# Mutating a minibinder against a bacterial carbohydrate-binding domain-containing protein

The target was a bacterial carbohydrate-binding domain-containing protein.

Target sequence: MDVHAQAEERPRLSVRPADDFEVTGTGDHASWQRAEWVTLRRRQPEGHPYESRFKMLYSNTGLYFLMDGTDRKLTATMNEDFMDLWNEDVFEVFLWTDERYPAYFEYEISPLNRELPILIPNFGGQFLGWRPWHYERDRLTRKATSIIGGPKQSQAAIQGWRAEFFIPYQLLRPLQNVPPKPGTKWRANFYRMDHDEGRRTQWEWARVGNSFHEYERFGELLFQ

Starting binder sequence: MITLEEILMILQEAVENGKDNKSIAEVLRELIEEVEDEDIKEFVENMLEYRERKERGESREFH

A model of the two together, with the target as the first chain:
């Protein structure tokens, strides 16, 4: 780190291609051997010292994500999709596919395998609107979660959890620069929130300031 | 034919010029009538619904 406390350089990830495969929630498919784990940084110095990390791949039909976090206690009570999942244990992915305009896709997933996909227009902190982005048929995600060391139940003592999910390119319409091709660049960020006994800890790939929606600070995805 | 880029630029200008929620909703209502692409139209409709919920005091604040 520069002694002048300058803005940190944006992280970059090369995203390798894969053939389509079944998501199980555990990351057990051999395709994941083509990806390297990327560690998320804890935002709160005095937060829980859990490890949080992700892998990413892409195919001709969509994007594959595997997110993993260690944890001592699960906080997840929401039993429906499209709820305010950010208020409990959650993994989040933000995809800003075309830097020419300020609209991006956000995906949230809870330990109970509930999701919240959102298409967001955001003009420098002024949200024009959001609601769960509609999906059916060729827009449907594939997603599963697994709990390590305990039951899939809120307040359970656990060792960690994983989310494995597929986002079809059709769900990203009408965003531009989709599907990606070798050489395509997107901006993106990855987050985790954990809630243990009233203490919230957050993790991020690229550092942001006051909001997870500071898309100008997002990292770079380079598709191979 | 109006593009997503043109829609976002129109809305960005409205926000930067300090237009209130009601005014932005009116812009969105006009844009819906001009959009032919169904995915773009759905996106504009989502923004409009958000604005209408704010008018009713029913909006969900994002983190």
């Amino acid at each position: 780190m520069d002694v002048h406390a300058q803005a940190e350089e944006r992280p970059r990830l090369s995203v390798r291609p894969a053939d389509d495969f079944e998501v199980t929630g555990t990351g057990d498919h051999a395709s994941w051997q083509r990806a390297e784990w990327v560690t998320l940084r804890r935002r709160q110095p005095e937060g829980h010292p859990y490890e949080s990390r992700f892998k990413m791949l892409y195919s001709n039909t969509g994007l594959y994500f595997l997110m993993d976090g260690t944890d001592r206690k699960l906080t997840a009570t929401m039993n429906e999709d499209f709820m305010d999942l950010w208020n409990e244990d959650v993994f989040e992915v933000f995809l800003w596919t075309d830097e020419r305009y300020p609209a991006y896709f956000e995906y949230e997933i809870s330990p109970l395998n509930r999701e919240l996909p959102i298409l967001i227009p955001n003009f420098g902190g002024q949200f024009l609107g959001w609601r769960p982005w509609h999906y059916e048929r060729d827009r449907l995600t594939r997603k599963a979660t697994s709990i390590i060391g305990g039951p899939k139940q809120s307040q359970a003592a656990i060792q960690g959890w994983r989310a494995e999910f597929f986002i079809p390119y059709q769900l990203l319409r009408p965003l531009q620069n989709v599907p990606p091709k070798p050489g395509t660049k997107w901006r993106a960020n990855f987050y985790r929130m954990d809630h243990d006994e009233g203490r919230r800890t957050q993790w991020e790939w690229a550092r942001v300031g006051n909001s997870f929606h500071e898309y100008e600070r997002f990292g770079e995805l380079l598709f191979q | 034919m109006i593009t997503l880029e043109e829609i976002l630029m129109i809305l960005q200008e409205a926000v930067e010029n300090g237009k209130d929620n009601k005014s932005i909703a009116e812009v969105l209502r006009e844009l819906i009538e001009e959009v032919e692409d169904e995915d773009i139209k759905e996106f504009v409709e989502n923004m409009l619904e958000y604005r209408e919920r704010k008018e009713r005091g029913e909006s969900r604040e994002f983190h």

All structures and outcomes here came from computation, and none was measured.

## 1. Phe62Met

Phe62Met, in the binder's C-terminal loop, left predicted affinity about the same. The phenylalanine had lain among target Trp86, Ile118, Ile120, Phe127, Trp130 and His213, and methionine kept all but Trp86 and Ile120. A flexible nonpolar chain apparently served this largely hydrophobic pocket about as well as a ring. The starting design remained the incumbent, the best design so far and the parent of the next variant.

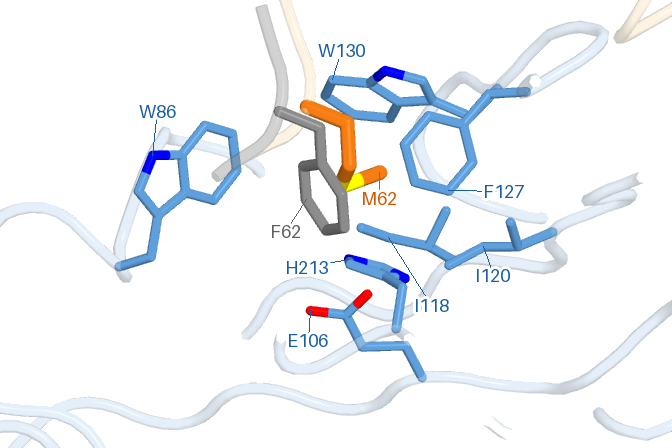
Phe62Met, with the old side chain in gray, the new one in orange, and target residues including Trp86, Ile118, Phe127 and Trp130 in blue. These views use one predicted model apiece and draw its polar contacts as dashes; the text goes by what most predictions agree on, which may be fewer bonds.

## 2. Leu4Arg

With Leu4Arg in helix 1, the binder came out behind in the prediction. Leucine had rested against target Tyr101 and Pro174. Arginine kept Pro174 and hydrogen-bonded to target Gln176 but left Tyr101, while binder Ile40 and Phe43 lost touch with target Pro174 and Trp133, respectively. The new polar bond probably did not repay the lost nonpolar packing, and leucine was retained.

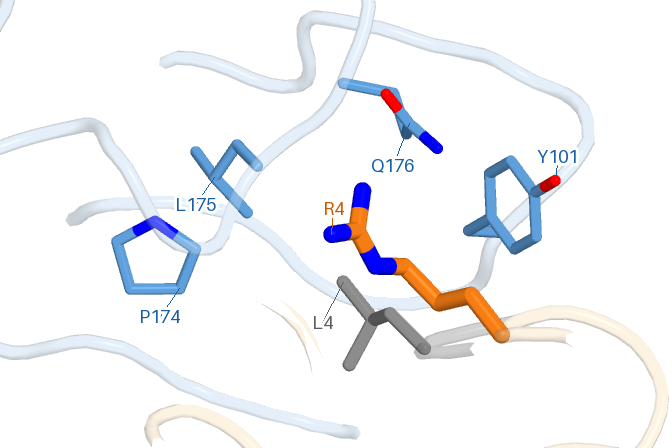
Leu4Arg beside target Tyr101, Pro174, Leu175 and Gln176.

## 3. Met47Trp

Computed binding went down when helix 3 received Met47Trp, and the mutation was dropped. Methionine had fitted against target Pro121 and Leu128. The tryptophan could not be placed reliably, so its contacts offered no explanation, although a rigid indole may have been too bulky for the space.

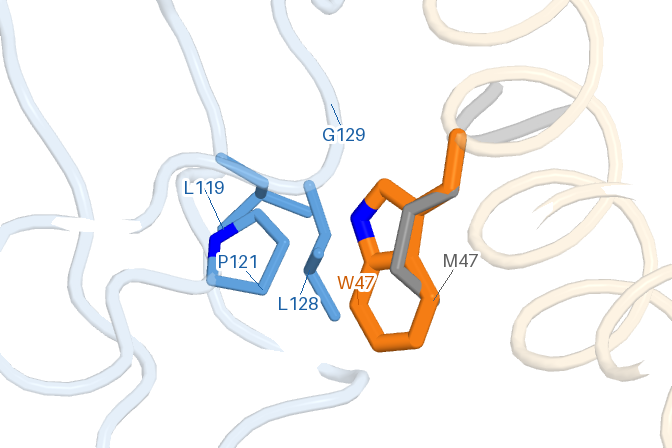
Met47Trp with target Leu119, Pro121, Leu128 and Gly129.

## 4. Glu42Lys

The charge reversal Glu42Lys, in helix 3, raised predicted affinity sharply. Glutamate had lain against target Trp133 and formed a salt bridge with target Arg139. Lysine kept the Trp133 contact and exchanged the bridge for a hydrogen bond to the backbone of target His134. Elsewhere, binder Tyr50 drew away from target Leu128.

Lysine can lay its methylene groups along a ring while its amine reaches a backbone carbonyl, a combination that may have been worth more here than the ion pair. This variant became the incumbent, and Lys42 was carried forward.

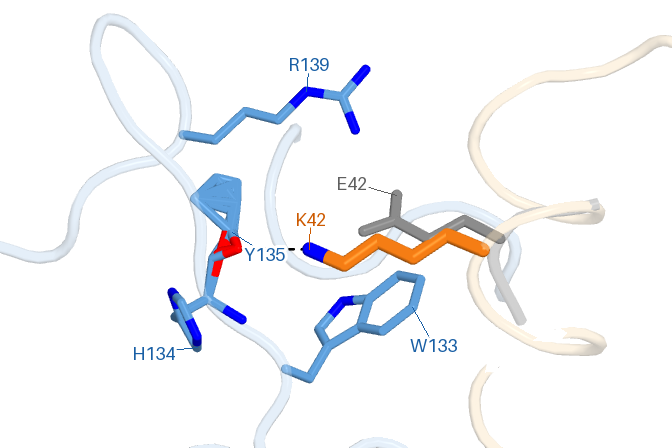
Glu42Lys among target Trp133, His134, Tyr135 and Arg139.

## 5. Glu61Trp

Glu61Trp, in the C-terminal loop, scored level with the incumbent and was not kept. Both side chains only grazed target Trp86. The large aromatic group found no substantial packing, which suggested that the position contributed little to the interface.

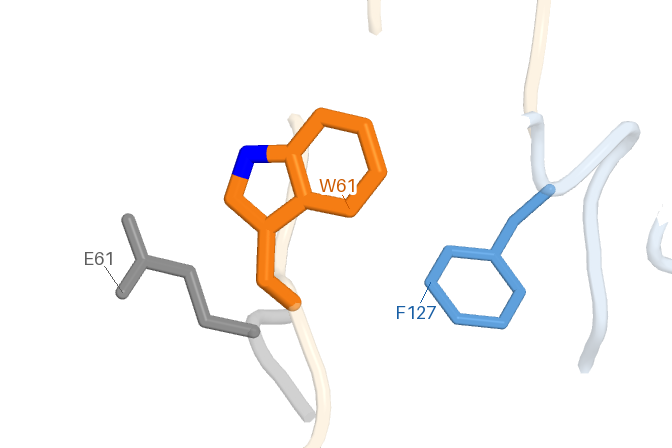
Glu61Trp shown with target Phe127.

## 6. Arg60Lys

The variant carrying Arg60Lys in the same loop was predicted to bind worse. Arginine had formed a salt bridge with target Asp84, hydrogen-bonded to the backbone of target Phe82 and leaned on target Trp130. Lysine preserved only the salt bridge. Charge alone therefore seemed insufficient, since an amine lacks the flat face and spread of hydrogen-bond donors of a guanidinium group. Arg60 stayed.

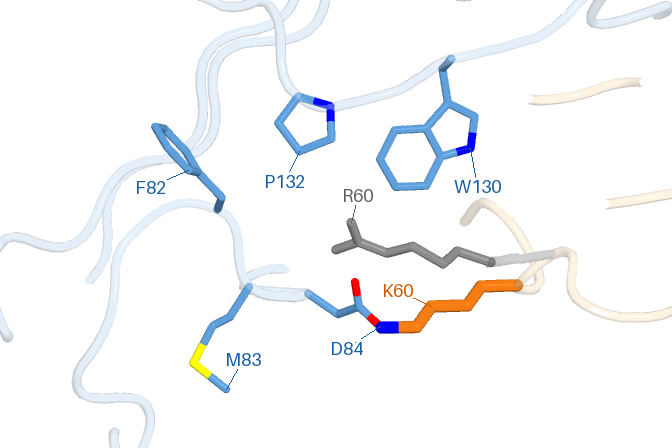
Arg60Lys near target Phe82, Asp84 and Trp130.

## 7. Met47Ser

Predicted affinity fell steeply with Met47Ser in helix 3. The incumbent's methionine covered target Pro121, Leu128 and Gly129, which the short, polar serine scarcely reached. Binder Arg51 also lost its hydrogen bond to the backbone of target Leu128, and binder Phe62 lost part of its packing. New contacts from helices 1 and 2 apparently could not make up for the poorly covered nonpolar patch, and the incumbent stood.

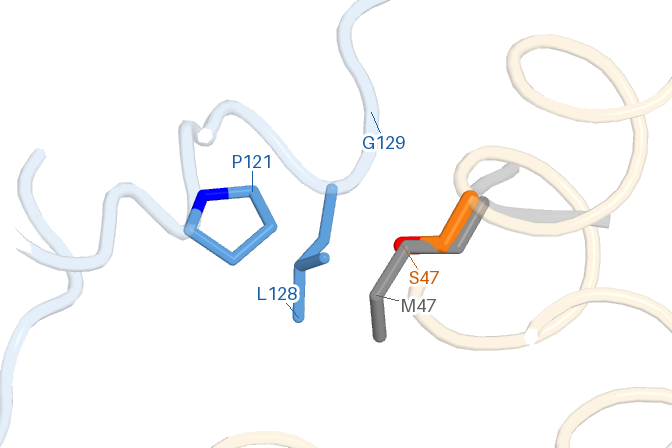
Met47Ser facing target Pro121, Leu128 and Gly129.

## 8. Phe43Val

Phe43Val, a turn earlier in helix 3, scored far below the incumbent. The ring had spanned target Ala103, Leu119, Pro121 and Trp133. Valine held Leu119 and Trp133 and added target Pro174, but gave up Ala103 and Pro121. The bond from binder Arg51 to the target Leu128 backbone disappeared again. A small, β-branched side chain probably filled this broad hydrophobic site poorly, and it may also have suited the helix less well.

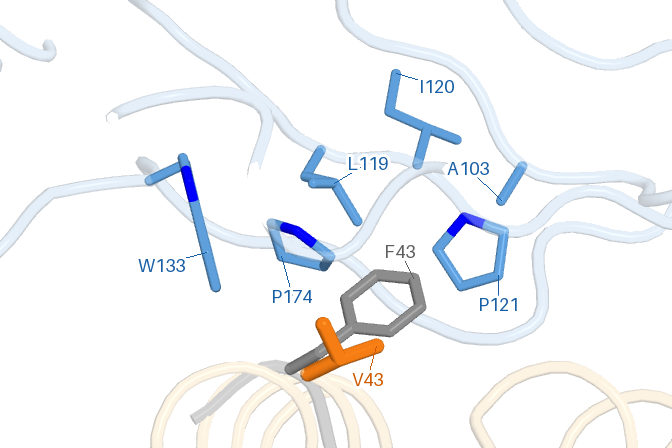
Phe43Val amid target Ala103, Leu119, Pro121, Trp133 and Pro174.

## 9. Asp20Ser

Asp20Ser, in the loop between helices 1 and 2, came out behind in the prediction and was set aside. Neither residue made a lasting contact with the target, so direct interactions did not explain the result. Binder Arg51 lost its hydrogen bonds to the backbone of target Phe127 and Leu128, while binder Tyr50 regained Leu128, hinting at an indirect shift in how the binder sat.

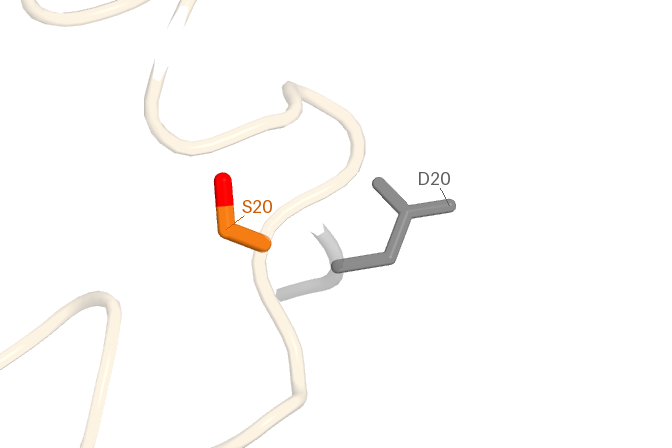
Asp20Ser, with the old binder superimposed on the new pose and no target residue near enough to be drawn.

## 10. Asp39Glu

Lengthening an acidic side chain in helix 3 through Asp39Glu lowered computed binding. Both residues formed salt bridges with target Arg139 and Arg173. Aspartate, however, also nestled against Arg173 and target Pro174, whereas glutamate lay against the arginines alone. The extra methylene seemed to preserve the charge pairing at the expense of a close fit, and aspartate was retained.

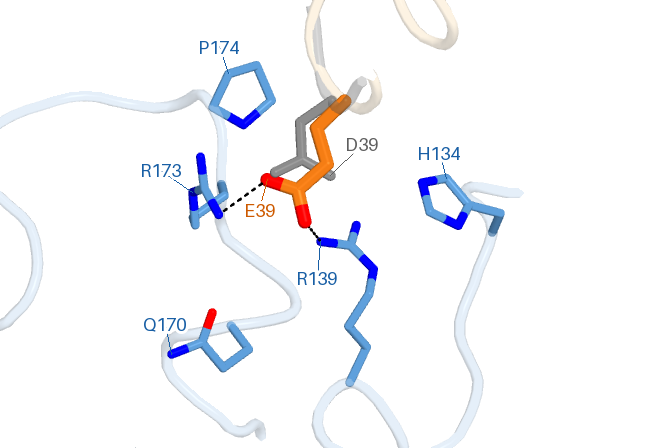
Asp39Glu beside target Arg139, Arg173 and Pro174.

## 11. Asn46Trp

The helix 3 mutation Asn46Trp gave a variant predicted to bind far worse. Like asparagine, tryptophan touched target Arg131, and its bulk won it no further partner. Around it, binder Met47 lost target Gly129, binder Glu49 stopped packing against Arg131, and binder Arg51 lost its bond to the target Leu128 backbone. The indole may have pushed its neighbors out of place. The incumbent was unchanged.

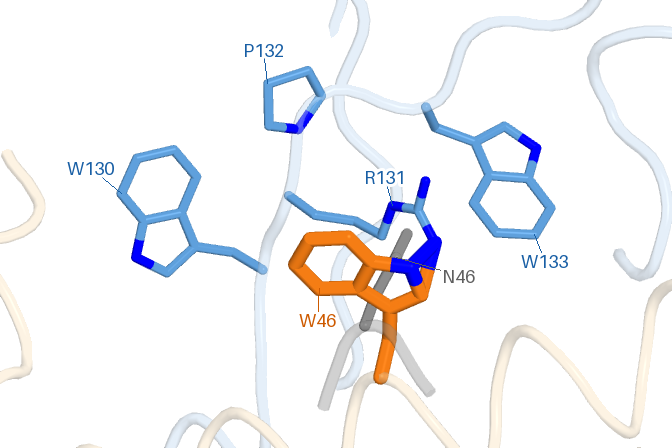
Asn46Trp with target Trp130, Arg131, Pro132 and Trp133.

## 12. Leu8Phe

With Leu8Phe in helix 1, the binder came out ahead in the prediction. In the incumbent, leucine had reached only target Tyr101. Phenylalanine kept that contact and extended to target Pro102, Ala103 and Phe123, while binder Asp39 gained a hydrogen bond to target Tyr135. The larger ring probably covered a nonpolar surface that leucine had left partly bare. This variant, carrying both Phe8 and Lys42, became the incumbent.

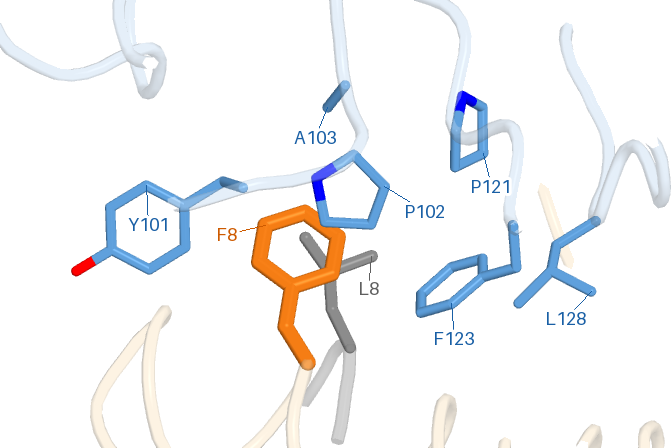
Leu8Phe among target Tyr101, Pro102, Ala103 and Phe123.

## 13. His63Arg

At the binder's C-terminus, His63Arg made no appreciable difference to computed binding and was not adopted. Histidine had touched target Trp86, Met193 and Phe212. Arginine kept Trp86 and Met193, lost Phe212 and brought its positive charge close to target Arg200. The chain end was perhaps mobile enough to absorb these changes.

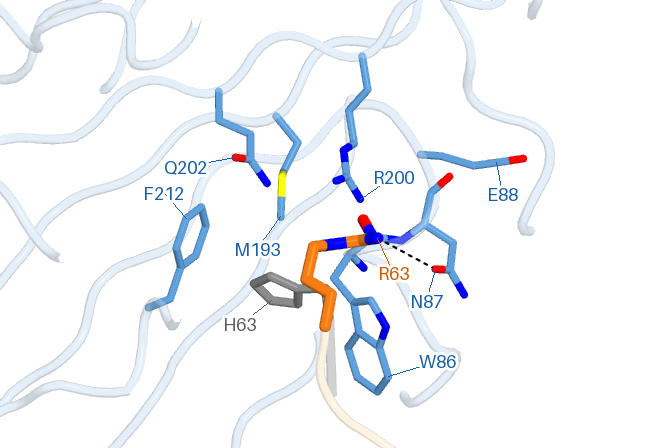
His63Arg near target Trp86, Met193, Arg200 and Phe212.

## 14. Glu61Lys

Predicted affinity held roughly steady with the loop mutation Glu61Lys, leaving the incumbent in place. Lysine, like glutamate, merely brushed target Trp86. Binder His63 gained a hydrogen bond to target Glu92, while binder Phe62 lost target Trp86 and Ile118, changes that may have offset each other. Position 61 thus appeared indifferent to charge as well as to size.

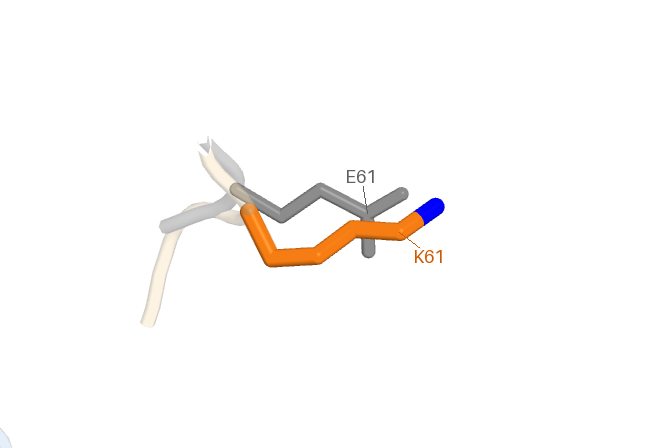
Glu61Lys, with no target residue within drawing range.

## 15. Met47Arg

Met47Arg in helix 3 put the variant far behind the incumbent in the prediction. Arginine retained methionine's contacts with target Pro121, Leu128 and Gly129, and even added hydrogen bonds to the backbone of target Leu119 and Gly129. However, binder Asp39 and Lys42 both lost target Tyr135, and Lys42 lost its bond to the target His134 backbone. Placing a charge against a nonpolar patch, together with this disturbance along the helix, likely cost more than the new bonds returned.

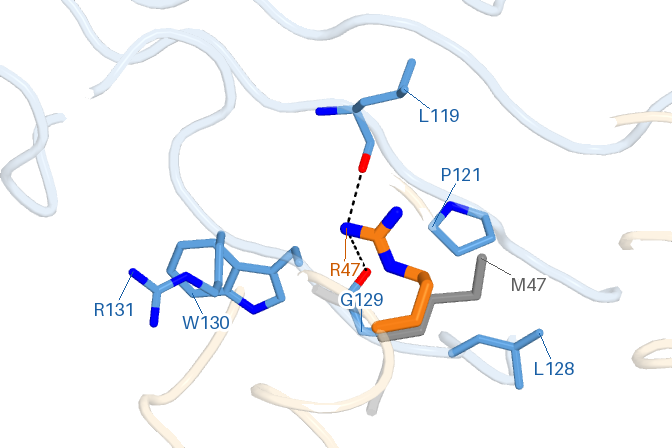
Met47Arg facing target Leu119, Pro121, Leu128 and Gly129.

## 16. Lys42Phe

Computed binding dropped a long way with Lys42Phe in helix 3. Phenylalanine lay against target Trp133 and Tyr135, as lysine had, but its ring could not hydrogen-bond to the backbone of target His134. Binder Asp39 also lost its bond to Tyr135. Glutamate and phenylalanine both touched Trp133 and both lacked a side-chain donor, which pointed to the charged amine as the likely source of lysine's advantage. Lys42 stayed.

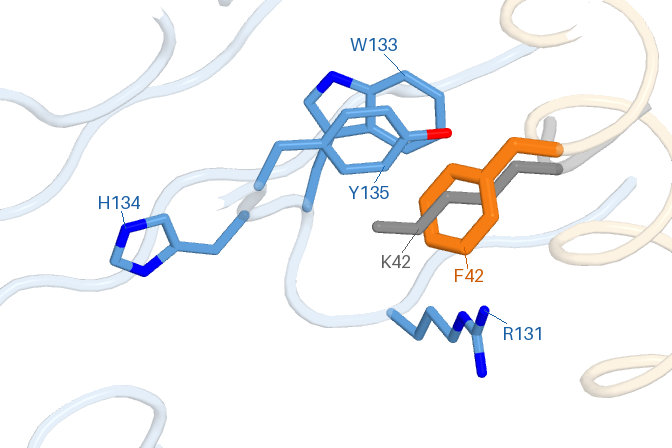
Lys42Phe beside target Arg131, Trp133, His134 and Tyr135.

## 17. Met47Thr

The Met47Thr variant scored far below the incumbent and was discarded. Threonine reached target Leu128 but not Pro121 or Gly129, and earlier in helix 3, binder Asp39 and Lys42 lost their hydrogen bonds to target Tyr135 and His134. Taken with serine, arginine and tryptophan, this suggested a site that needed length, flexibility and nonpolar character together.

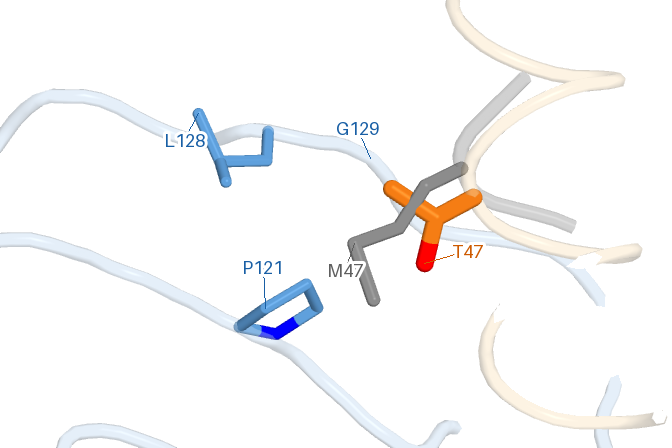
Met47Thr with target Pro121, Leu128 and Gly129.

## 18. Asn46Glu

Asn46Glu in helix 3 caused a large fall in predicted affinity. An acid might have been expected to pair with target Arg131, but glutamate lost asparagine's contact with it and rested on target Trp133 instead. Binder Phe43 lost Trp133, binder Met47 lost target Gly129, and binder Asp39 lost its bond to target Tyr135. As with tryptophan, a larger residue here seemed to unsettle its neighbors, and asparagine was retained.

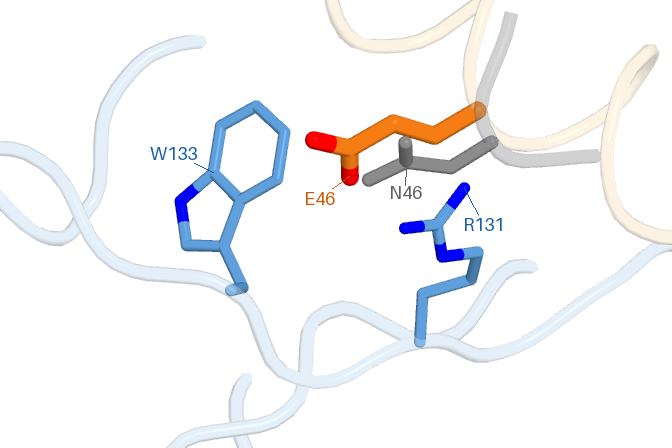
Asn46Glu near target Arg131 and Trp133.

## The final design and what the target favored

The best design overall was variant 12, which combined Glu42Lys and Leu8Phe. It was predicted to bind far better than the starting binder, and its interface was modelled with confidence.

Final binder sequence: MITLEEIFMILQEAVENGKDNKSIAEVLRELIEEVEDEDIKKFVENMLEYRERKERGESREFH

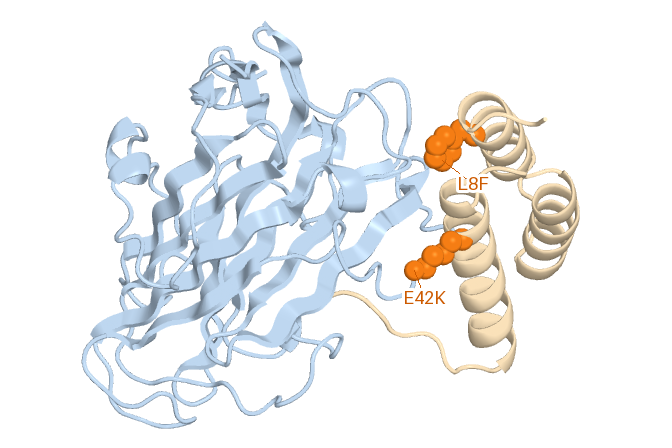
The whole final complex, with the target in pale blue, the binder in pale orange, and the side chains introduced by Leu8Phe and Glu42Lys as orange spheres.

The predictions favored a hydrophobic center on helix 3, with a broad ring at binder position 43 and methionine at 47 covering the surface around target Pro121. Helix 1 extended this packing best with leucine at 4 and phenylalanine at 8.

Around that center, they favored polar side chains of particular shapes: a short acid at binder position 39 near target Arg139, lysine at 42 reaching the target His134 backbone, a compact asparagine at 46 beside target Arg131, and arginine at 60 engaging target Phe82, Asp84 and Trp130. Binder Asp20 was preferred to serine despite lying off the interface. The end of the chain was more permissive, accepting tryptophan or lysine at 61, methionine at 62 and arginine at 63.

The changes to avoid, according to the predictions, were smaller side chains at binder positions 43 and 47, bulkier ones at 46 and 47, arginine at the nonpolar positions 4 and 47, and loss of the amine at 42. Even swaps that conserved charge at 39 and 60 were disfavored, probably because this target rewarded the fit of a side chain as well as its salt bridge.